# Mutating a nanobody against a RelE/ParE family toxin

The target is a type II toxin-antitoxin system RelE/ParE family toxin from Bacteroidota.

Target sequence: MSYTLNVQPEAEEDAALIFDELEEMTPGLGQRFLDALDDLYGYIEQFPFGFQKRYKDYRHGYLRRFPYRVVYLVEGDAIYVYQVRHTRRIEDPEFGP

Starting nanobody, numbered sequentially along its chain: QLQLVESGGGLVQPGGSLRLSCEASGFTVRDNFMGWYRQAPGKQRELVAFIFTKYIIRYADSVKGRFTISRDNAKNTVYLQMNSLRPEDTAIYYCAKRPPGVPLDDPDAYDYWGKGTPVTVSS

Predicted structure:
């Protein structure tokens, strides 16, 4: 089955802000983060059910080597990425722990 | 020194197509949020499309399904393929690099713009 991954505006801004922070820390680190994020999105696109549900129907996919996760939902043949969030962030009221 | 050079604009009939190019120097397009913006006479500059990665691409609602943003990292160039053009698409089209800390959809805070390439859609 073919799925279409759709990154929502909040998750786009999340990625931009994280990129800026990482580049400020170490030039080139933000680029490595984006490569890891792109790899995770590719995995989710191929295996949308590969990560467990964490709250309601939302699933959390974890980046390799970075302390971030993506929050996404699968509806039919569409995947919606709502957030890119630090793994230590306390529970979100809308998307859960 | 950073530079952005747009090209490919012109006069086209409604329903026609144009392909805009933005050649960058002084930085790599692969490593930056790149966007196309447009400004019609008497209006504010507005987002048309931006691209960051394969999965981080956004289009303004008014152009979805008609315009495609892409890039060629080997040529350090960003493209905007514009199909099914309408008179409402008439504007000067600008390529831009997002500066750090600026929201993706806030062009008023951007510092680096090309000179622009005019597009006129008219019968």
């Amino acid at each position: 089955m073919s799925y279409t991954l759709n990154v929502q505006p909040e998750a786009e801004e999340d990625a931009a802000l994280i990129f800026d922070e990482l580049e400020e820390m170490t030039p080139g680190l933000g680029q490595r983060f984006l490569d890891a994020l792109d790899d995770l999105y590719g995995y989710i696109e191929q295996f949308p059910f590969g990560f467990q549900k964490r709250y309601k129907d939302y699933r959390h996919g974890y980046l390799r080597r970075f302390p971030y996760r993506v929050v996404y939902l699968v509806e039919g043949d569409a995947i919606y990425v709502y957030q890119v969030r630090h793994t230590r962030r306390i529970e979100d009221p809308e998307f859960g722990p | 020194q950073l530079q952005l050079v747009e090209s490919g604009g012109g006069l086209v009939q409604p329903g026609g197509s144009l392909r805009l190019s933005c050649e960058a120097s002084g930085f790599t397009v692969r490593d930056n949020f790149m966007g196309w913006y447009r400004q019609a006479p008497g209006k504010q500059r507005e987002l048309v499309a931006f691209i960051f990665t394969k999965y981080i691409i956004r289009y303004a609602d008014s152009v979805k399904g008609r315009f495609t943003i892409s890039r060629d990292n080997a040529k350090n160039t960003v493209y905007l393929q514009m199909n099914s053009l309408r008179p409402e698409d008439t504007a000067i089209y600008y390529c831009a690099k997002r500066p750090p800390g600026v929201p993706l959809d806030d062009p008023d805070a951007y510092d680096y713009w090309g000179k622009g390439t005019p597009v006129t859609v008219s019968s």

Every structure and effect described here is a computed prediction, unconfirmed by experiment.

## 1. Arg58 to Tyr

Changing binder Arg58 to Tyr, in CDR2, makes the nanobody a worse predicted binder than the starting design, which remains our reference. Arginine lies against target Glu12 and forms a salt bridge with it, whereas tyrosine only grazes it. Binder Ile56 also loses its contact with that glutamate, so accommodating a rigid ring may disturb the neighbouring packing.

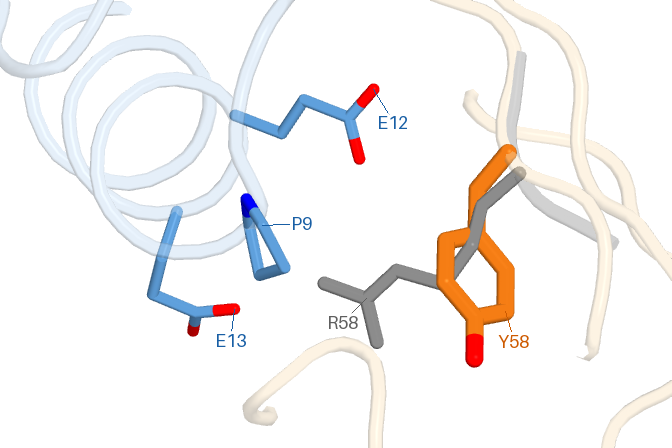
Arg58 to Tyr near target Pro9, Glu12 and Glu13, with the old side chain gray, the new one orange and target residues blue. These views use one predicted model apiece and draw its polar contacts as dashes; some don't hold up in repeat predictions, and the text doesn't count them.

## 2. Arg98 to Asp

Arg98 to Asp, in the binder's CDR3, is worth a look because it severely impairs predicted binding. In the reference, the arginine forms a salt bridge with target Asp20. The mutant cannot be placed reliably on the target, plausibly because an attractive pair of charges becomes a repulsive one. We keep the arginine.

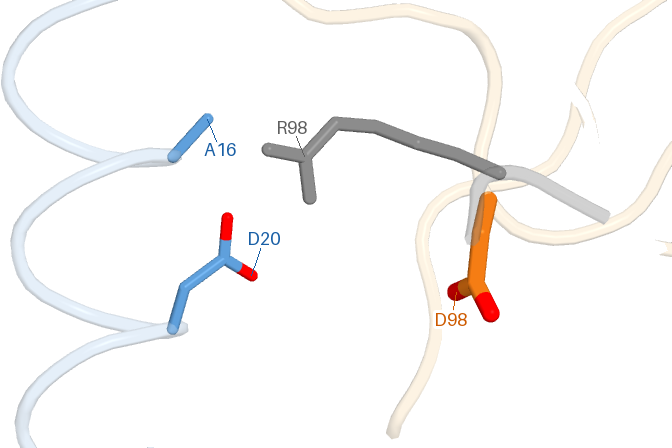
Arg98 to Asp, laid onto the reference pose beside target Ala16 and Asp20.

## 3. Phe52 to Val and Arg98 to Ile

Phe52 to Val in CDR2, with Arg98 to Ile, gives a far poorer predicted binder than the reference. The phenylalanine normally rests on target Phe19 and Leu34, while the arginine pairs with target Asp20. No dependable binding arrangement emerges for the mutant. Reduced hydrophobic coverage and the missing charge could both contribute, and neither mutation is kept.

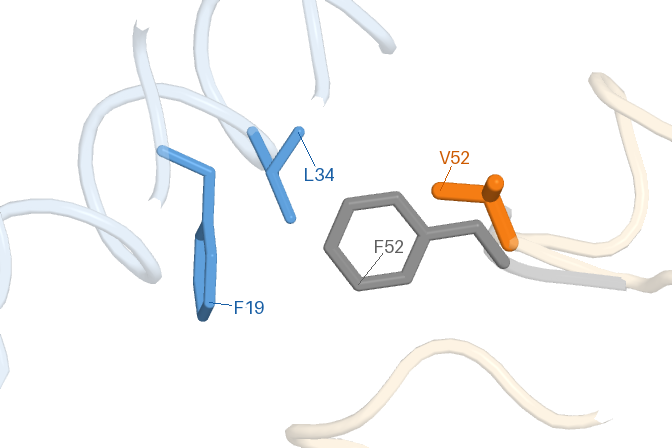
Phe52 to Val, laid onto the reference pose beside target Phe19 and Leu34.

## 4. Arg30 to Lys and Lys54 to Arg

For binder Arg30 to Lys in CDR1 and Lys54 to Arg in CDR2, the computed result is parity with the reference. Position 30 goes from no consistent contact to brushing target Gln31, and position 54 stays at the fringe of target Asp38. Both swaps preserve a positive charge at the edge of the interface, which may explain the tolerance. The reference stands.

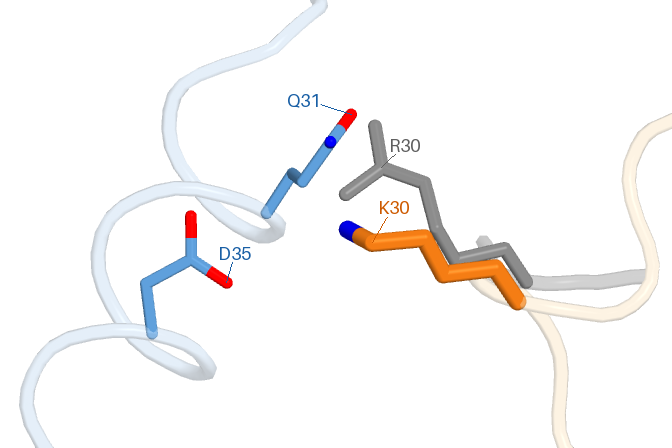
Arg30 to Lys near target Gln31 and Asp35.

## 5. Arg58 to Gly and Pro100 to Ser

With binder Arg58 to Gly and, in CDR3, Pro100 to Ser, binding is expected to be essentially unaffected. Glycine gives up the salt bridge to target Glu12, while serine, like proline, only skims target Asp20. Binder Ile56 gains contact with target Tyr41, but binder Leu104 loses target Glu13 and Ala16.

The bridge is therefore dispensable in this combination, suggesting that tyrosine's earlier penalty involves more than lost charge. We keep the reference.

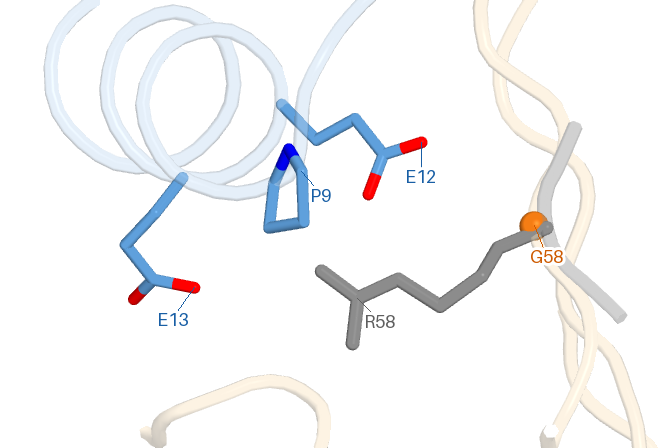
Arg58 to Gly near target Pro9, Glu12 and Glu13.

## 6. Phe52 to Asn and Tyr55 to Glu

Changing Phe52 to Asn and Tyr55 to Glu, both in CDR2, makes the nanobody a far worse predicted binder. The original tyrosine lies along target Asp38, Tyr41, Gly42 and Glu45, hydrogen bonding to the last. The mutant has no trustworthy placement and is dropped. Glutamate may be repelled by this acidic stretch of helix, and polar asparagine may suit target Phe19 and Leu34 poorly, but we cannot separate the effects.

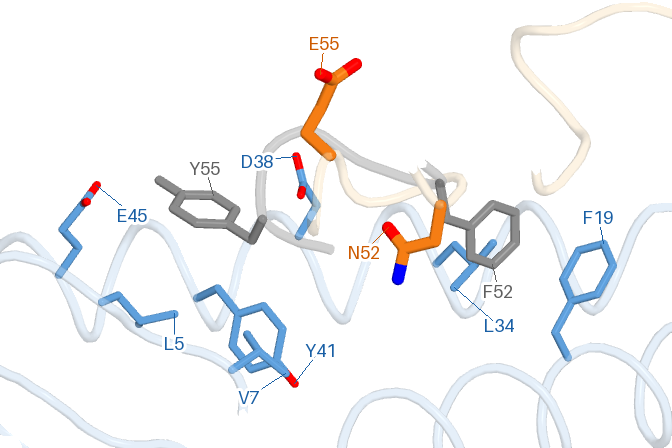
Phe52 to Asn and Tyr55 to Glu, laid onto the reference pose near target Phe19, Leu34, Asp38, Tyr41 and Glu45.

## 7. Phe52 to Ile

Binder Phe52 to Ile deserves a look because it improves predicted binding. Isoleucine keeps contact with target Leu34 but leaves target Phe19, and Phe33 in the binder's CDR1 now reaches both. Binder Ile56 also gains target Tyr41. A smaller side chain that is still hydrophobic may give the neighbouring ring room to settle. This mutant becomes the reference.

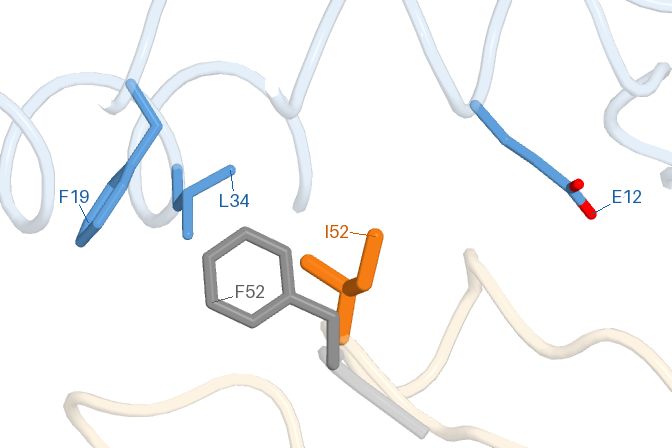
Phe52 to Ile near target Glu12, Phe19 and Leu34.

## 8. Tyr55 to Val and Ile56 to Trp

Tyr55 to Val with Ile56 to Trp, both in CDR2, gives a much poorer predicted binder than the new reference. Valine touches target Asp38, with a backbone hydrogen bond, but loses the tyrosine's reach to target Tyr41, Gly42 and Glu45. Tryptophan retains target Val7, Glu12 and Tyr41, adds Ala15 and Leu37, and hydrogen bonds to Glu12. Either the lost reach or the added bulk could be costly, and we discard the pair.

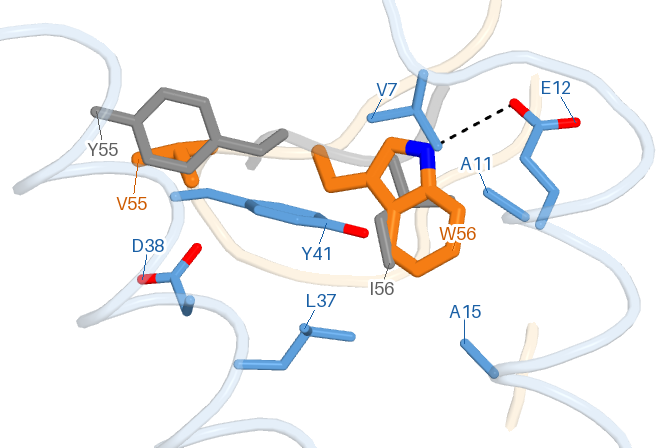
Tyr55 to Val and Ile56 to Trp near target Val7, Glu12, Ala15, Leu37, Asp38 and Tyr41.

## 9. Ile56 to Trp

For binder Ile56 to Trp alone, the computed result is a large loss relative to the reference. The ring hydrogen bonds to target Glu12 and meets Ala15, Ala16 and Leu34, abandoning the isoleucine's contacts with target Val7 and Tyr41. Tryptophan is thus harmful by itself, despite its new contacts. It may be too bulky to sit comfortably between the target's helices, so isoleucine stays.

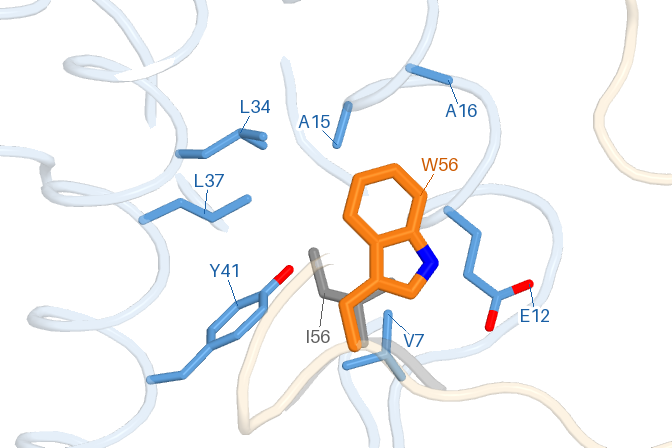
Ile56 to Trp among target Val7, Glu12, Ala15, Ala16, Leu34 and Tyr41.

## 10. Val102 to Ile

With Val102 to Ile in the binder's CDR3, the interaction is expected to stay about the same. Neither side chain makes a persistent contact with the target, so the extra carbon presumably has nothing to rest against. The reference is unchanged.

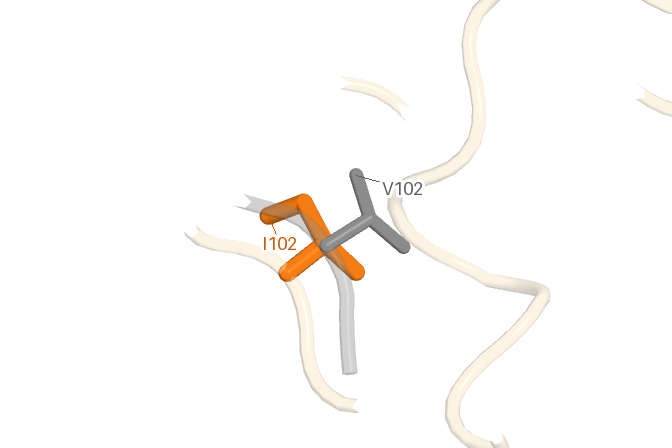
Val102 to Ile, with no target residue near enough to be drawn.

## 11. Arg30 to Gln and Tyr55 to Ile

Changing binder Arg30 to Gln and Tyr55 to Ile makes little difference to predicted binding. In the current reference, the arginine touches target Gln31 and forms a salt bridge with Asp35, whereas glutamine merely brushes Gln31. Of the tyrosine's partners, isoleucine retains only target Asp38, now with a backbone hydrogen bond.

Binder Lys54 may compensate by gaining a salt bridge to target Asp35 and a backbone hydrogen bond to Asp38. The tyrosine appears replaceable in this setting, though neither mutation is carried forward.

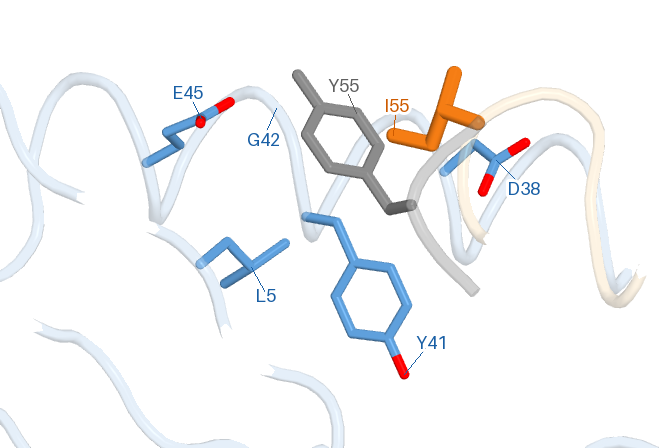
Tyr55 to Ile near target Leu5, Asp38, Tyr41, Gly42 and Glu45.

## 12. Lys54 to Arg

Binder Lys54 to Arg is worth examining alone because it hardly moves predicted binding. Lysine scarcely reaches target Asp38, while arginine forms a salt bridge with it. Pairing charges means giving up some of their interactions with water, which may cancel the benefit here. We keep lysine.

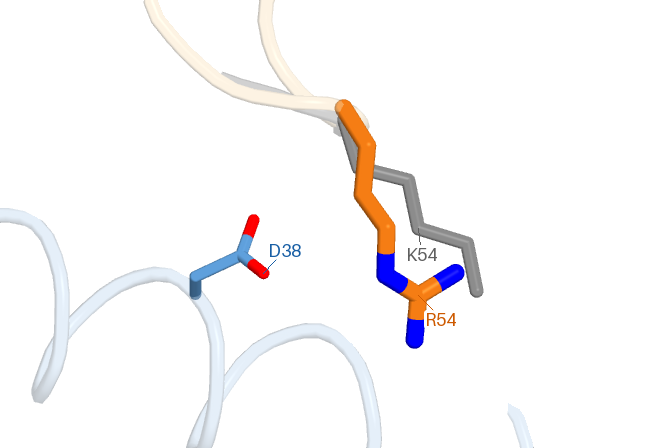
Lys54 to Arg beside target Asp38.

## 13. Pro100 to Lys

Pro100 to Lys gives a binder predicted to be on par with the reference. Where proline only grazes target Asp20, lysine lies against Asp20 and Glu24 and forms a salt bridge with the latter. The cost of immobilising a flexible side chain may offset these contacts. Proline stays.

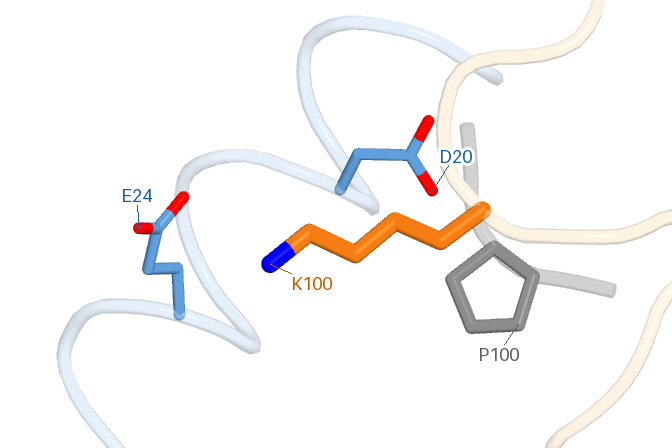
Pro100 to Lys near target Asp20 and Glu24.

## 14. Asp105 to Ser

For Asp105 to Ser in the binder's CDR3, the modelled result is parity with the reference. A negative charge close to target Glu13 gives way to a backbone hydrogen bond with that residue, and binder Arg58 gains contact with target Pro9. These changes look helpful, so the contacts do not explain the flat outcome. The mutation is not kept.

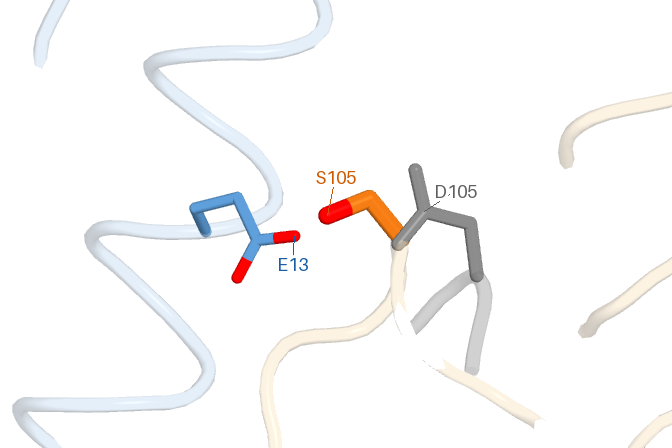
Asp105 to Ser beside target Glu13.

## 15. Asp111 to Thr

With Asp111 to Thr in the binder's CDR3, binding is expected to be largely unaffected. Neither residue consistently touches the target. Removing a negative charge seems to offer little at this position, even though the binding site is acidic, and the reference stands.

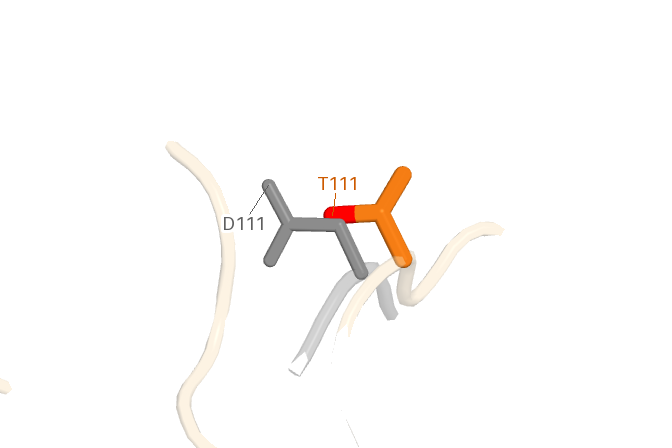
Asp111 to Thr, with no target residue close enough to appear.

## 16. Phe33 to Leu and Leu104 to Ile

Changing Phe33 to Leu in CDR1 and Leu104 to Ile in CDR3 makes the nanobody a better predicted binder. The new leucine keeps target Ala16 and Phe19 but releases Leu34. The new isoleucine keeps the packing and backbone hydrogen bond with target Glu13 but releases Glu12 and Ala16.

Meanwhile, binder Ile52 gains target Glu12, binder Ile56 reaches target Leu37, and binder Arg58 forms a salt bridge with target Glu13. CDR2 may be seating better, though this mutant cannot tell us which mutation is responsible. Both enter the reference.

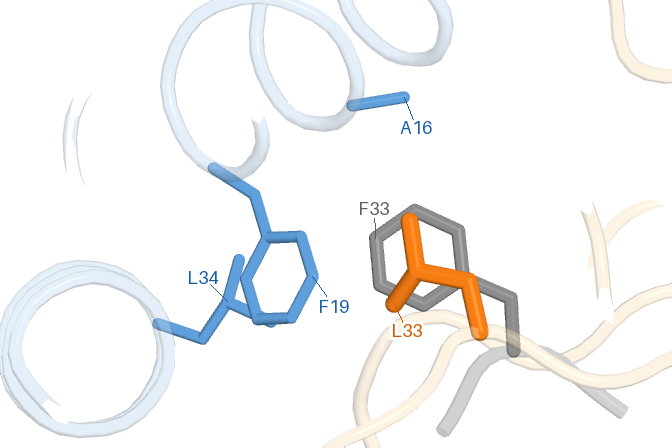
Phe33 to Leu near target Ala16, Phe19 and Leu34.

## 17. Leu33 to Phe

Reverting binder Leu33 to Phe is worth a look because it impairs predicted binding. The ring regains target Leu34, but binder Ile52, Ile56 and Pro100 lose their packing against target Glu12, Leu37 and Asp20, respectively. With binder Ile104 held constant, this isolates a benefit of leucine at position 33, perhaps because it lets its neighbours approach the target. Leucine stays.

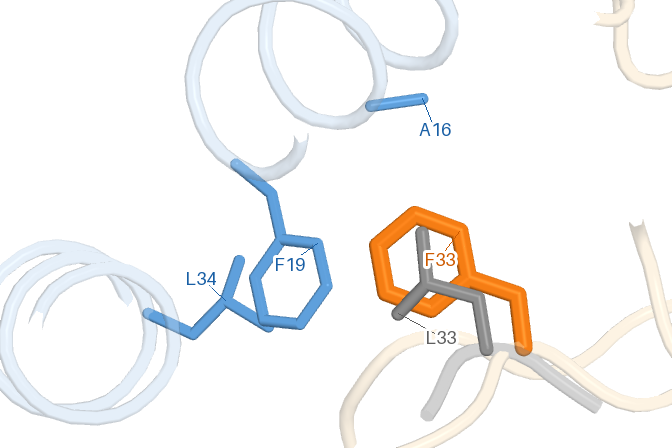
Leu33 to Phe near target Ala16, Phe19 and Leu34.

## 18. Ile52 to Phe

Reverting Ile52 to Phe gives a better predicted binder than the reference. Isoleucine touches target Glu12 and Leu34, whereas the ring covers target Ala16, Phe19 and Leu34, taking over the first two from binder Leu33. Binder Phe50 gains target Glu12, and binder Ile104 gains target Glu12 and Ala16.

The preference seen in mutant 7 has reversed, possibly because this patch is best filled by one ring and one smaller hydrophobic neighbour. We keep the mutation.

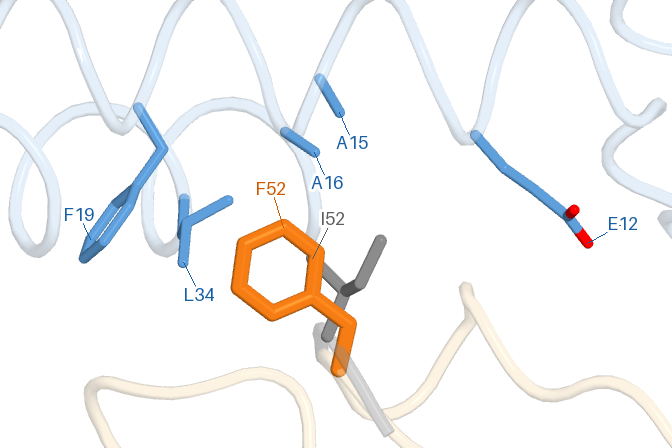
Ile52 to Phe among target Glu12, Ala15, Ala16, Phe19 and Leu34.

## The resulting design

Mutant 18 is the best design overall and is predicted to bind far better than the starting nanobody. It differs from that sequence only by Phe33 to Leu and Leu104 to Ile, and its interface is modelled with confidence.

Final sequence: QLQLVESGGGLVQPGGSLRLSCEASGFTVRDNLMGWYRQAPGKQRELVAFIFTKYIIRYADSVKGRFTISRDNAKNTVYLQMNSLRPEDTAIYYCAKRPPGVPIDDPDAYDYWGKGTPVTVSS

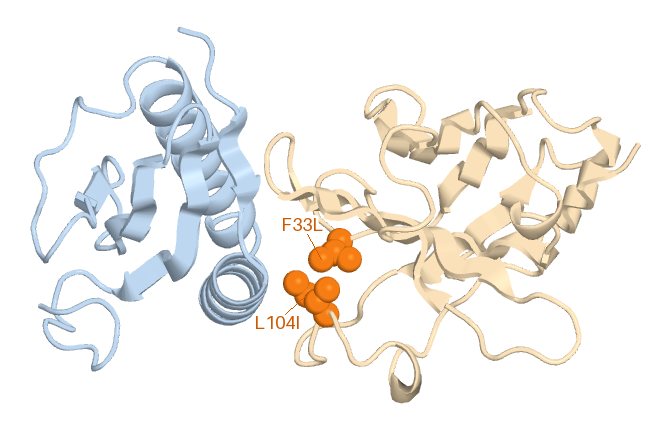
The whole final complex, with the target pale blue, the binder pale orange and the changed binder side chains, Leu33 and Ile104, as orange spheres.

## What this target wants from a binder

The predictions favour well-fitted hydrophobic coverage of target Ala16, Phe19 and Leu34, best supplied here by binder Phe52 with the smaller Leu33 alongside. These positions are worth choosing together, since the preferred residue at 52 depends on its surroundings. Binder Phe50, Ile56 and Ile104 extend the packing around target Glu12, although the separate benefit of isoleucine at 104 is unresolved.

Around that patch, the predictions favour positive or hydrogen-bonding partners for the target's acids, most clearly binder Arg98 opposite target Asp20. Binder Thr53 and Tyr55 hydrogen bond to target Asp38 and Glu45, respectively, and backbone hydrogen bonds link binder Gly101 to target Asp20 and binder Ile104 to target Glu13. Extra salt bridges from binder positions 54 and 100 bring no clear predicted gain.

In the binder, the predictions disfavour aspartate at 98, tryptophan at 56 and tyrosine at 58, as well as Val52 combined with Ile98 and Asn52 combined with Glu55. They favour side chains that fit with their neighbours over those that simply touch more of the target.